The target was an N-acetylmuramoyl-L-alanine amidase family protein from Deinococcus.

Target sequence: MGAVVEKQVALDVSLRVRDLLRPAGVEVVMTRETDRELLPDKAADLQARAALGTPGTQLFLSIHVNAMPAASALRGYGVETWWNPNHPLSSAFAALLQTNVIAVTGAFSQGLKNNRALAVLRNSRIPAALIEIGYTSHPVDGLNLQNPNYLDRVALGIAQGVREALVTGVSASGVAGAGK

Starting minibinder: MSEKTEKQIEEVAEMYASLKNPRAKQFLLSILSLYINGKIKNPKVYEDKETGTEVVEFEVGGETFEIEF

Predicted structure:
Amino acid sequence: MGAVVEKQVALDVSLRVRDLLRPAGVEVVMTRETDRELLPDKAADLQARAALGTPGTQLFLSIHVNAMPAASALRGYGVETWWNPNHPLSSAFAALLQTNVIAVTGAFSQGLKNNRALAVLRNSRIPAALIEIGYTSHPVDGLNLQNPNYLDRVALGIAQGVREALVTGVSASGVAGAGK
Amino acid sequence: MSEKTEKQIEEVAEMYASLKNPRAKQFLLSILSLYINGKIKNPKVYEDKETGTEVVEFEVGGETFEIEF
Repeated sequence: MGAVVEKQVALDVSLRVRDLLRPAGVEVVMTRETDRELLPDKAADLQARAALGTPGTQLFLSIHVNAMPAASALRGYGVETWWNPNHPLSSAFAALLQTNVIAVTGAFSQGLKNNRALAVLRNSRIPAALIEIGYTSHPVDGLNLQNPNYLDRVALGIAQGVREALVTGVSASGVAGAGK
Repeated sequence: MSEKTEKQIEEVAEMYASLKNPRAKQFLLSILSLYINGKIKNPKVYEDKETGTEVVEFEVGGETFEIEF
């Protein structure tokens, strides 16, 4: 029951991010666009690239919603963005995501994290980040994650971070340089 | 803005000013909207003198929660 809710929130936010980015000329490829399959995945992955003329995928983003066991429910809360040293620009990409999401939502910031090797990040050959947008098990995060207006703000912050990364060249370079 | 909302903002501003730990201040601000909207009730802040930590206390659904900083 809790795992299904977490998957639904991560997918919901990812779809909102996609819908913000595509009209802005950002191509978005998602690994999951529906909750019709029974997957134990608590995350939704999003790959973004600039509009036509840019070869290859420029950024990888995983959007994650978590929960703590009931005995530890108050220990997990707030927004944090993970990076690994898979690419020299991953920490800058993670910082853009974290900064923009906090600015738009007012959520409690846990900052950037890199003290675990995460397979989805360490195996990426492009700038990659994983954002944990909150913990359904925490009373504050739980309330916010049930609020559609809050989810719109989360998605807006993420989309702004992705766009800023692409515009400023905090992304994998395309052919003929990474002009702004 | 209603008189109730103005009083709630003043209450939180006083709690904010009484806190010393920047993380406790940030957490308090992160719940302000929920307090104004009635999703969180009875926010309080205090220092636990035995641990030296600052505590943000609040209610959700009639249950009291505490976060230490």

All structures and effects described here came from computational prediction, not from measurement.

The first mutant, E63K+F65Y+E66P, was predicted to bind worse than the starting design. On the binder's third strand, Tyr65 lay against the target's Leu74 and Pro139 just as Phe65 had. Position 63 had no stable target contact either way, and Pro66 gave up the light touch that Glu66 had made with Leu74. The binder's Val60 also slipped off Pro139. The added hydroxyl may have disturbed this nonpolar patch, but the three changes could not be separated.

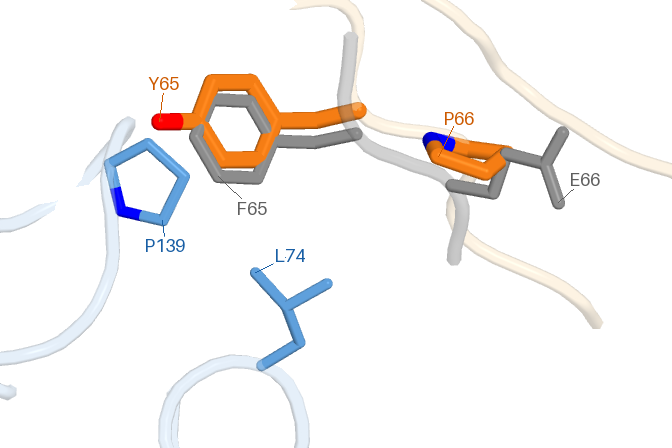
F65Y and E66P beside the target's Leu74 and Pro139, with old side chains in gray, new ones in orange and target residues in blue. Only one of the repeated predictions is pictured each time, with dashes for its possible hydrogen bonds; a bond that most other predictions lack is treated as absent in the text.

A17K was predicted to be neutral. Neither alanine nor lysine at this position in the binder's first helix made lasting contact with the target, which probably explains why the extra length and charge mattered so little. The parent sequence stayed as it was.

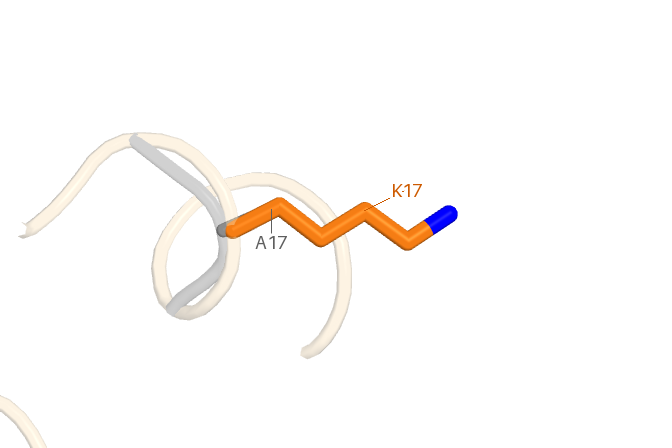
A17K, with no target residue close enough to be drawn.

With K39I, predicted affinity fell sharply. Lys39, in a binder loop, had rested its side chain on the target's Leu143, and the mutant could not be placed on the target with confidence. Isoleucine might seem a natural partner for leucine, but it is shorter than lysine and branches next to the backbone. The loop may have needed lysine's reach or flexibility.

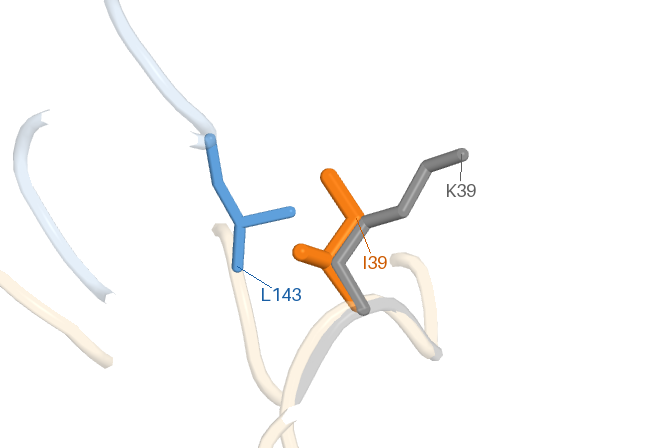
K39I near the target's Leu143, with the mutant laid onto the parent's pose.

V60F+F65D+F69I was computed to be highly unfavorable, and no reliable binding arrangement emerged. In the parent, the binder's Val60 had met the target's Pro139 and Leu143, Phe65 had covered Leu74 and Pro139, and the terminal Phe69 had leaned on Phe108. A bulky ring at 60 could have crowded the interface, and aspartate at 65 would have brought a charge to a greasy surface. Neither explanation was tested alone.

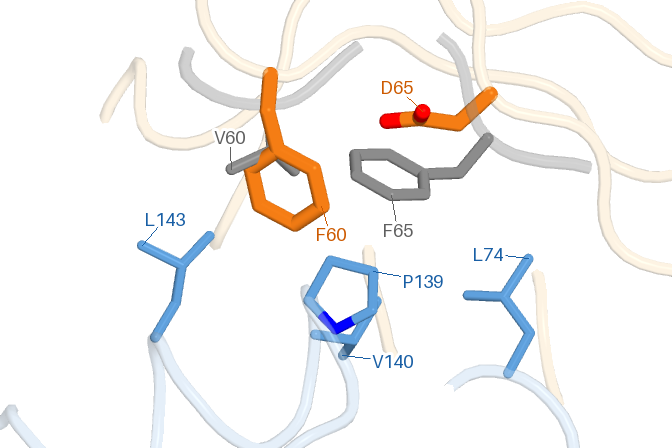
V60F and F65D laid onto the parent's pose, with the target's Leu74, Pro139, Val140 and Leu143.

R23K+E66I+F69N was predicted to be strongly deleterious, and it too lacked a dependable pose. Arg23, in the binder's second helix, and Phe69 had both contacted the target's Phe108, while Glu66 had only grazed Leu74. Arginine's flat guanidinium group and a phenyl ring both suit an aromatic neighbor, so replacing them together may have left Phe108 poorly covered.

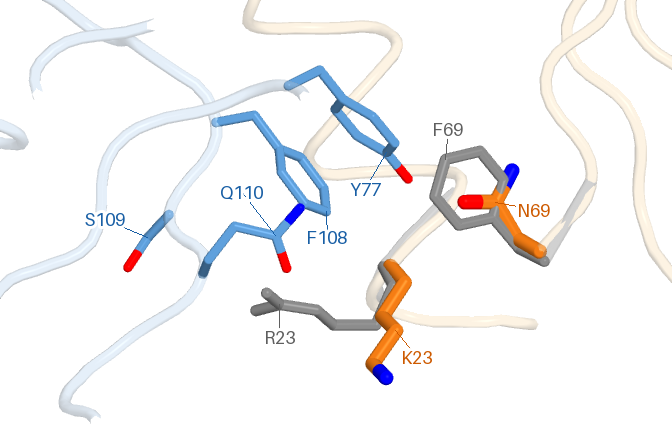
R23K and F69N laid onto the parent's pose, near the target's Tyr77, Phe108, Ser109 and Gln110.

S18E+S33N+I67S was predicted to bind better and became the parent sequence. Positions 18 and 33, in the binder's first and second helices, had no persistent target contacts before or after. In the terminal loop, Ile67 had brushed the target's Leu74, Tyr77 and His138, whereas the smaller Ser67 brushed only His138. Meanwhile, the binder's Gln26 added side-chain contact with the target's Ser109, whose backbone it already hydrogen bonded. The binder may have settled a little differently, but the contacts did not reveal which change was responsible.

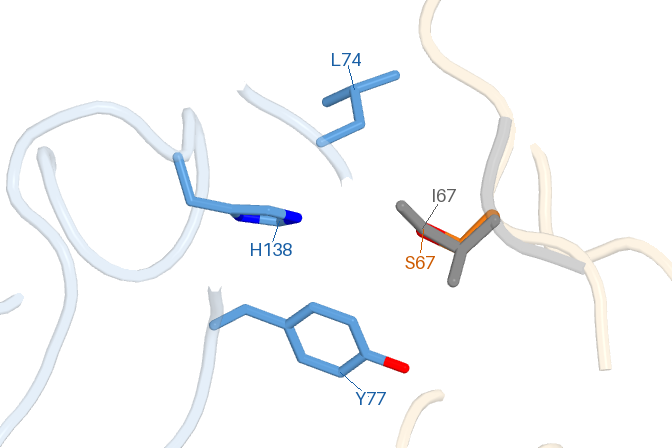
I67S with the target's Leu74, Tyr77 and His138.

Predicted affinity rose again with F69L, which was carried forward. The binder's terminal residue lost its contact with the target's Phe108, and the leucine only skimmed Tyr77. The gains appeared next door, where the binder's Glu68 now lay against the target's Leu74, formed a salt bridge with Arg75 and made a backbone hydrogen bond to Tyr77. Removing the ring probably let the tail adopt a better position. That also made the lost ring a less likely explanation for the earlier mutants containing F69I and F69N.

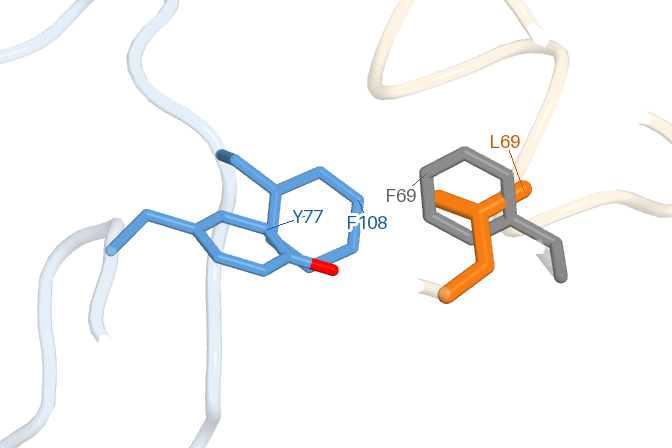
F69L with the target's Tyr77 and Phe108.

K25Q+L34Y+E68R was predicted to bind far worse, with no trustworthy placement on the target. The binder's Lys25 had made no regular target contact. Leu34, in the second helix, had fitted against the target's Val140, Leu143 and Asn144, where tyrosine may have been too large. Arg68 would have put a positive charge beside the target's Arg75, replacing attraction with likely repulsion. Either change could have contributed.

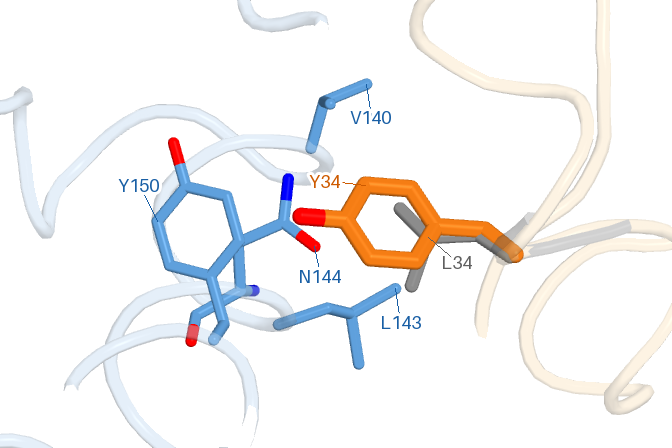
L34Y laid onto the parent's pose, among the target's Val140, Leu143, Asn144 and Tyr150.

L34N+E66P was predicted to be beneficial, and both changes entered the parent sequence. The binder's Asn34 traded leucine's nonpolar contacts for a hydrogen bond to the target's Asn144, a natural pairing of two amides. The binder's Ile40 came into contact with the target's Leu143, which Leu34 had helped cover. Pro66 sat firmly against the target's Leu74, offering a nonpolar ring where glutamate had hardly reached. The credit belonged to the pair. E66P had also been in the first mutant, without this contact, so its fit apparently depended on the surrounding sequence.

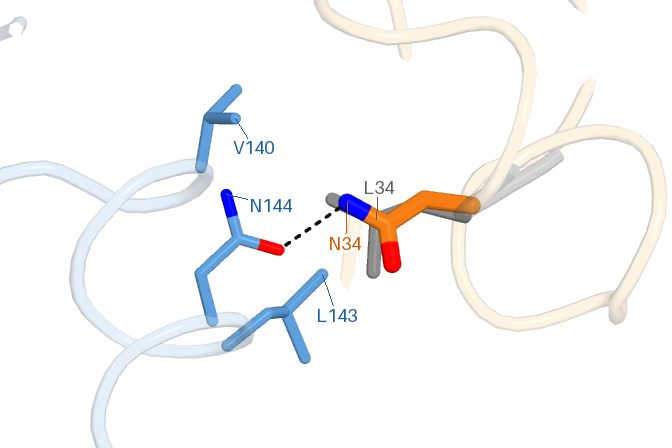
L34N with the target's Val140, Leu143 and Asn144.

R23K+N34L+E68R was computed to be very unfavorable, and its position on the target was uncertain. It altered the binder residue resting on the target's Phe108, removed the side chain that hydrogen bonded to Asn144 and again reversed the charge facing Arg75. Both mutants containing E68R had now lost a reliable pose, which was consistent with charge repulsion, although each carried other changes.

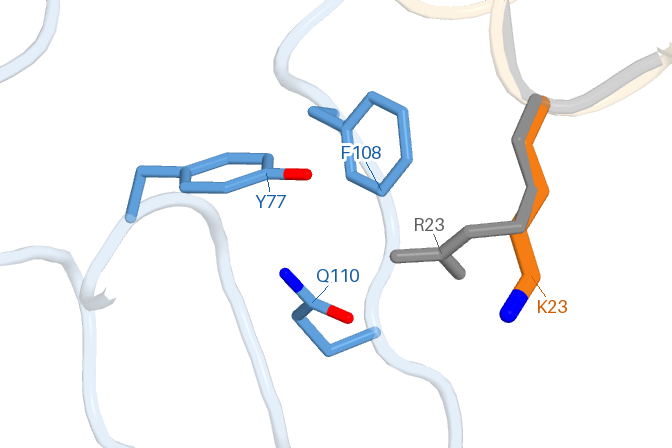
R23K laid onto the parent's pose, with the target's Tyr77, Phe108 and Gln110.

F65G on its own was predicted to be very harmful. Glycine kept none of the ring's contacts with the target's Leu74 and Pro139, and the losses spread along the interface. The binder's Lys39 left Leu143, Val60 left Pro139, and Glu68 lost its backbone hydrogen bond to Tyr77. This suggested that Phe65 both covered a hydrophobic patch and helped hold other binder residues in place. Glycine's flexibility may also have loosened the strand.

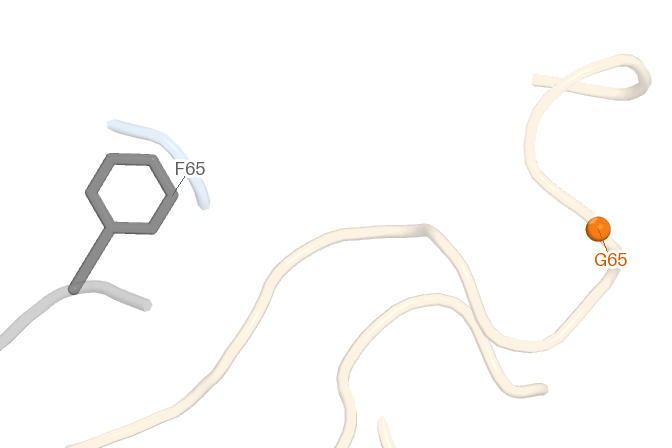
F65G with the old binder laid onto the new pose and no target residue close enough to be drawn.

Predicted affinity dropped steeply with F27H+V60P, for which no convincing complex was found. Phe27, in the binder's second helix, had nestled among the target's Tyr77, Phe108 and His138, and histidine offered a smaller, more polar ring for that aromatic cluster. Val60 had contacted the target's Pro139 and Leu143 from the second strand, where proline, lacking a backbone NH, could have disrupted the sheet. The two effects could not be told apart.

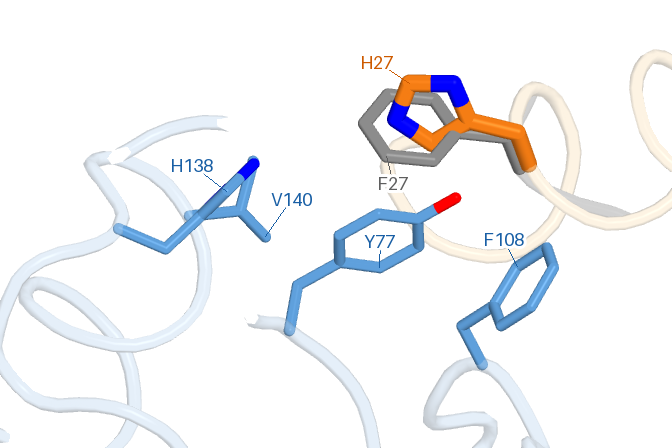
F27H laid onto the parent's pose, with the target's Tyr77, Phe108, His138 and Val140.

E68A was predicted to be harmless but no improvement, so the parent kept Glu68. Alanine preserved the contact with the target's Leu74 and the backbone hydrogen bond to Tyr77, losing only the salt bridge to Arg75. The charge pair therefore seemed to add little, as is common when water competes for both partners. The placement of the binder's backbone probably mattered more, and an unneeded negative charge did not imply that a positive one would be tolerated.

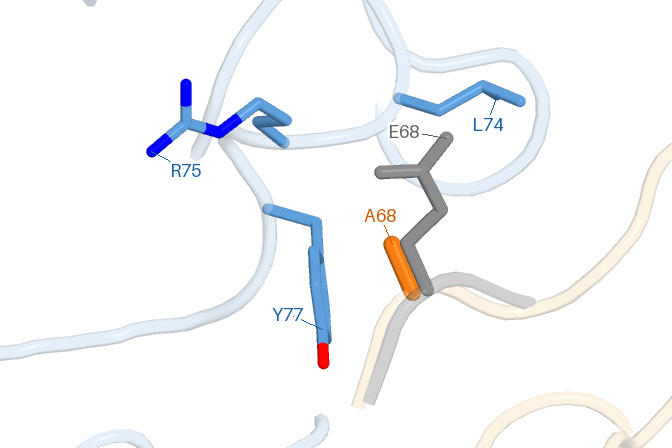
E68A with the target's Leu74, Arg75 and Tyr77.

R23H+F65L was predicted to be deleterious. The binder's His23 stayed against the target's Phe108 and added a hydrogen bond to Tyr77, but Leu65 reached only Pro139 and no longer Leu74. The binder's Leu69 moved onto Leu74, while Glu68 lost both that contact and its salt bridge to Arg75, and Val60 came away from Pro139. Leucine may have been too small to span the patch, although the change at 23 could have shared the blame.

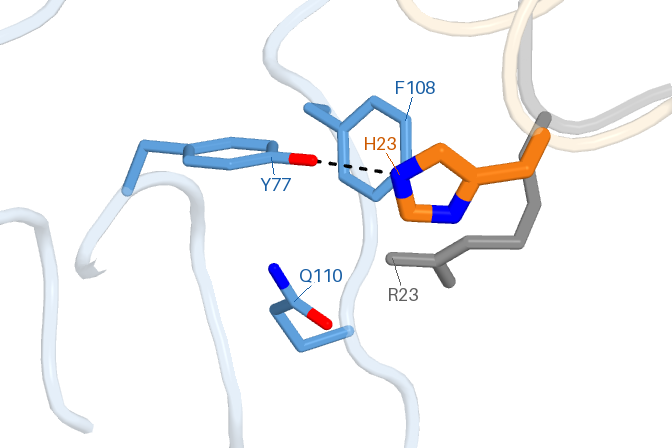
R23H with the target's Tyr77, Phe108 and Gln110.

R23K+F65I was also predicted to bind worse, even though both new side chains kept their target partners: Phe108 for Lys23, and Leu74 and Pro139 for Ile65. The losses lay elsewhere in the binder. Val60 parted from Pro139, Pro66 parted from Leu74, and Glu68 lost its backbone hydrogen bond to Tyr77. Val60 had now left Pro139 with tyrosine, glycine, leucine and isoleucine at 65, suggesting that phenylalanine's particular shape helped seat the sheet. This mutant also showed that Lys23 was compatible with a modelled complex.

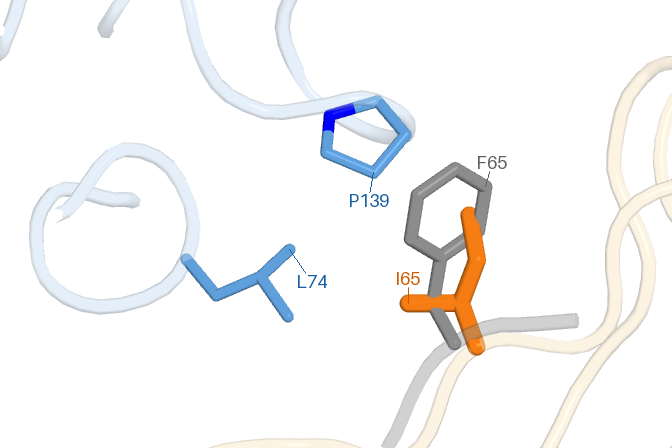
F65I with the target's Leu74 and Pro139.

S30D+P66I was predicted to be severely harmful, leaving no well-defined binding mode. Ser30, in the binder's second helix, had sat close against the target's Phe108, where a larger, charged aspartate may have been hard to accommodate. Ile66 replaced the proline that had contacted the target's Leu74, and would have released its restraint on the backbone. Neither change was examined separately.

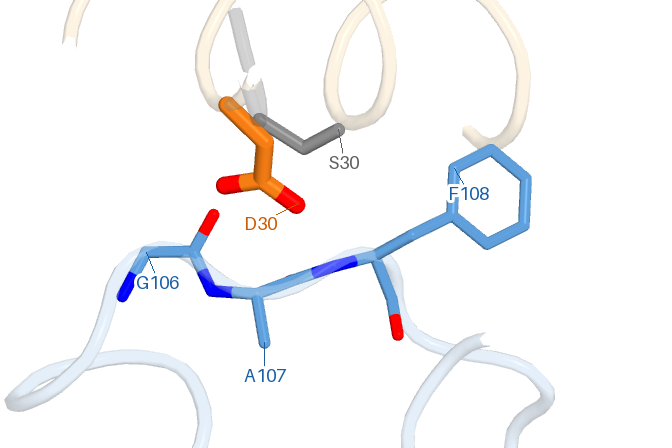
S30D laid onto the parent's pose, with the target's Gly106, Ala107 and Phe108.

Predicted affinity fell with Q26H+N34L. The binder's His26 retained contact with the target's Phe108 and the hydrogen bond to the Ser109 backbone, but lost glutamine's additional packing against Ser109. Leu34 touched the target's Leu143 and Asn144 without the hydrogen bond that Asn34 had made, and the binder's Lys39 and Ile40 both withdrew from Leu143. Leucine may have competed with that loop for the same surface, though its effect was not isolated from that of His26.

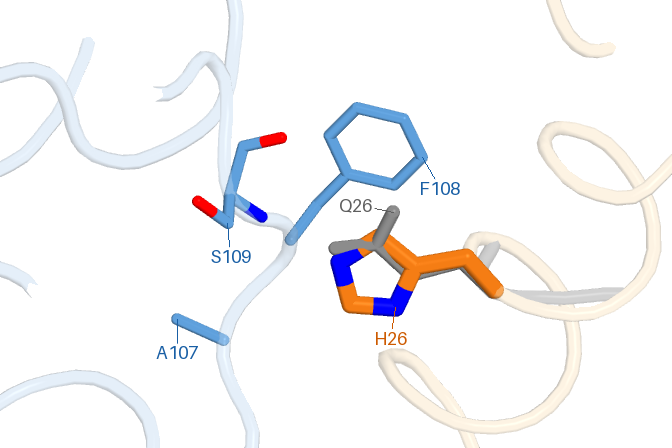
Q26H with the target's Ala107, Phe108 and Ser109.

F27L was computed to be strongly unfavorable, and the binder could no longer be positioned with any certainty. The parent's ring had contacted the target's Tyr77, Phe108 and His138 together. Leucine kept the hydrophobic character but not the size or flat face. Together with the mutant containing histidine at 27, this suggested that the site needed a large, nonpolar aromatic ring.

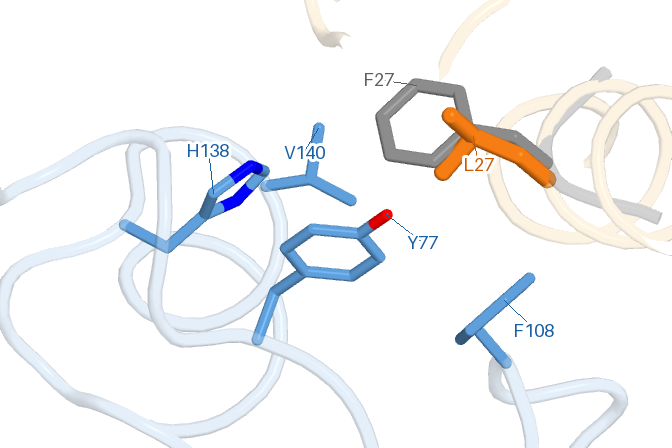
F27L laid onto the parent's pose, with the target's Tyr77, Phe108, His138 and Val140.

The best design overall carried S18E+S33N+L34N+E66P+I67S+F69L. It was predicted to bind far better than the starting design, and its interface was modelled with confidence.

Final sequence: MSEKTEKQIEEVAEMYAELKNPRAKQFLLSILNNYINGKIKNPKVYEDKETGTEVVEFEVGGETFPSEL

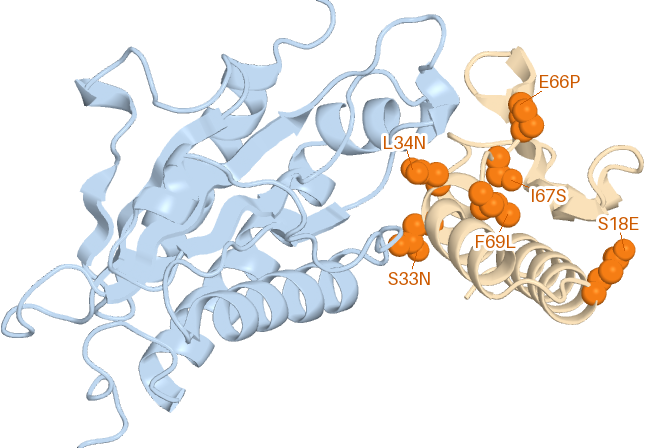
The whole final complex, with the target in pale blue, the binder in pale orange and side chains that differ from the start as orange spheres.

For this target, the predictions favored two phenylalanine anchors on the binder: Phe27 among the target's Tyr77, Phe108 and His138, and Phe65 across Leu74 and Pro139. They also favored Lys39 against the target's Leu143. These three had the clearest support, since a single change at each was predicted to be very harmful. Around them, the best design used the binder's nonpolar Ile31, Ile40, Phe58 and Val60 to cover the target's Pro139, Val140 and Leu143. The binder's Arg23, Gln26 and small Ser30 surrounded the target's Phe108, with Gln26 hydrogen bonding to the Ser109 backbone.

At the edges, the predictions favored the combination of an amide at binder position 34, facing the target's Asn144, and proline at 66, against Leu74. Leucine was preferred to phenylalanine at 69, apparently letting the backbone at 68 reach the target's Tyr77, and either glutamate or alanine served at 68. The clearest things to avoid were smaller replacements for either anchor ring and isoleucine at 39. More tentatively, because they appeared only alongside other changes, the predictions argued against a positive charge facing the target's Arg75, aspartate at binder positions 30 or 65, bulky rings at 34 or 60, and proline at 60.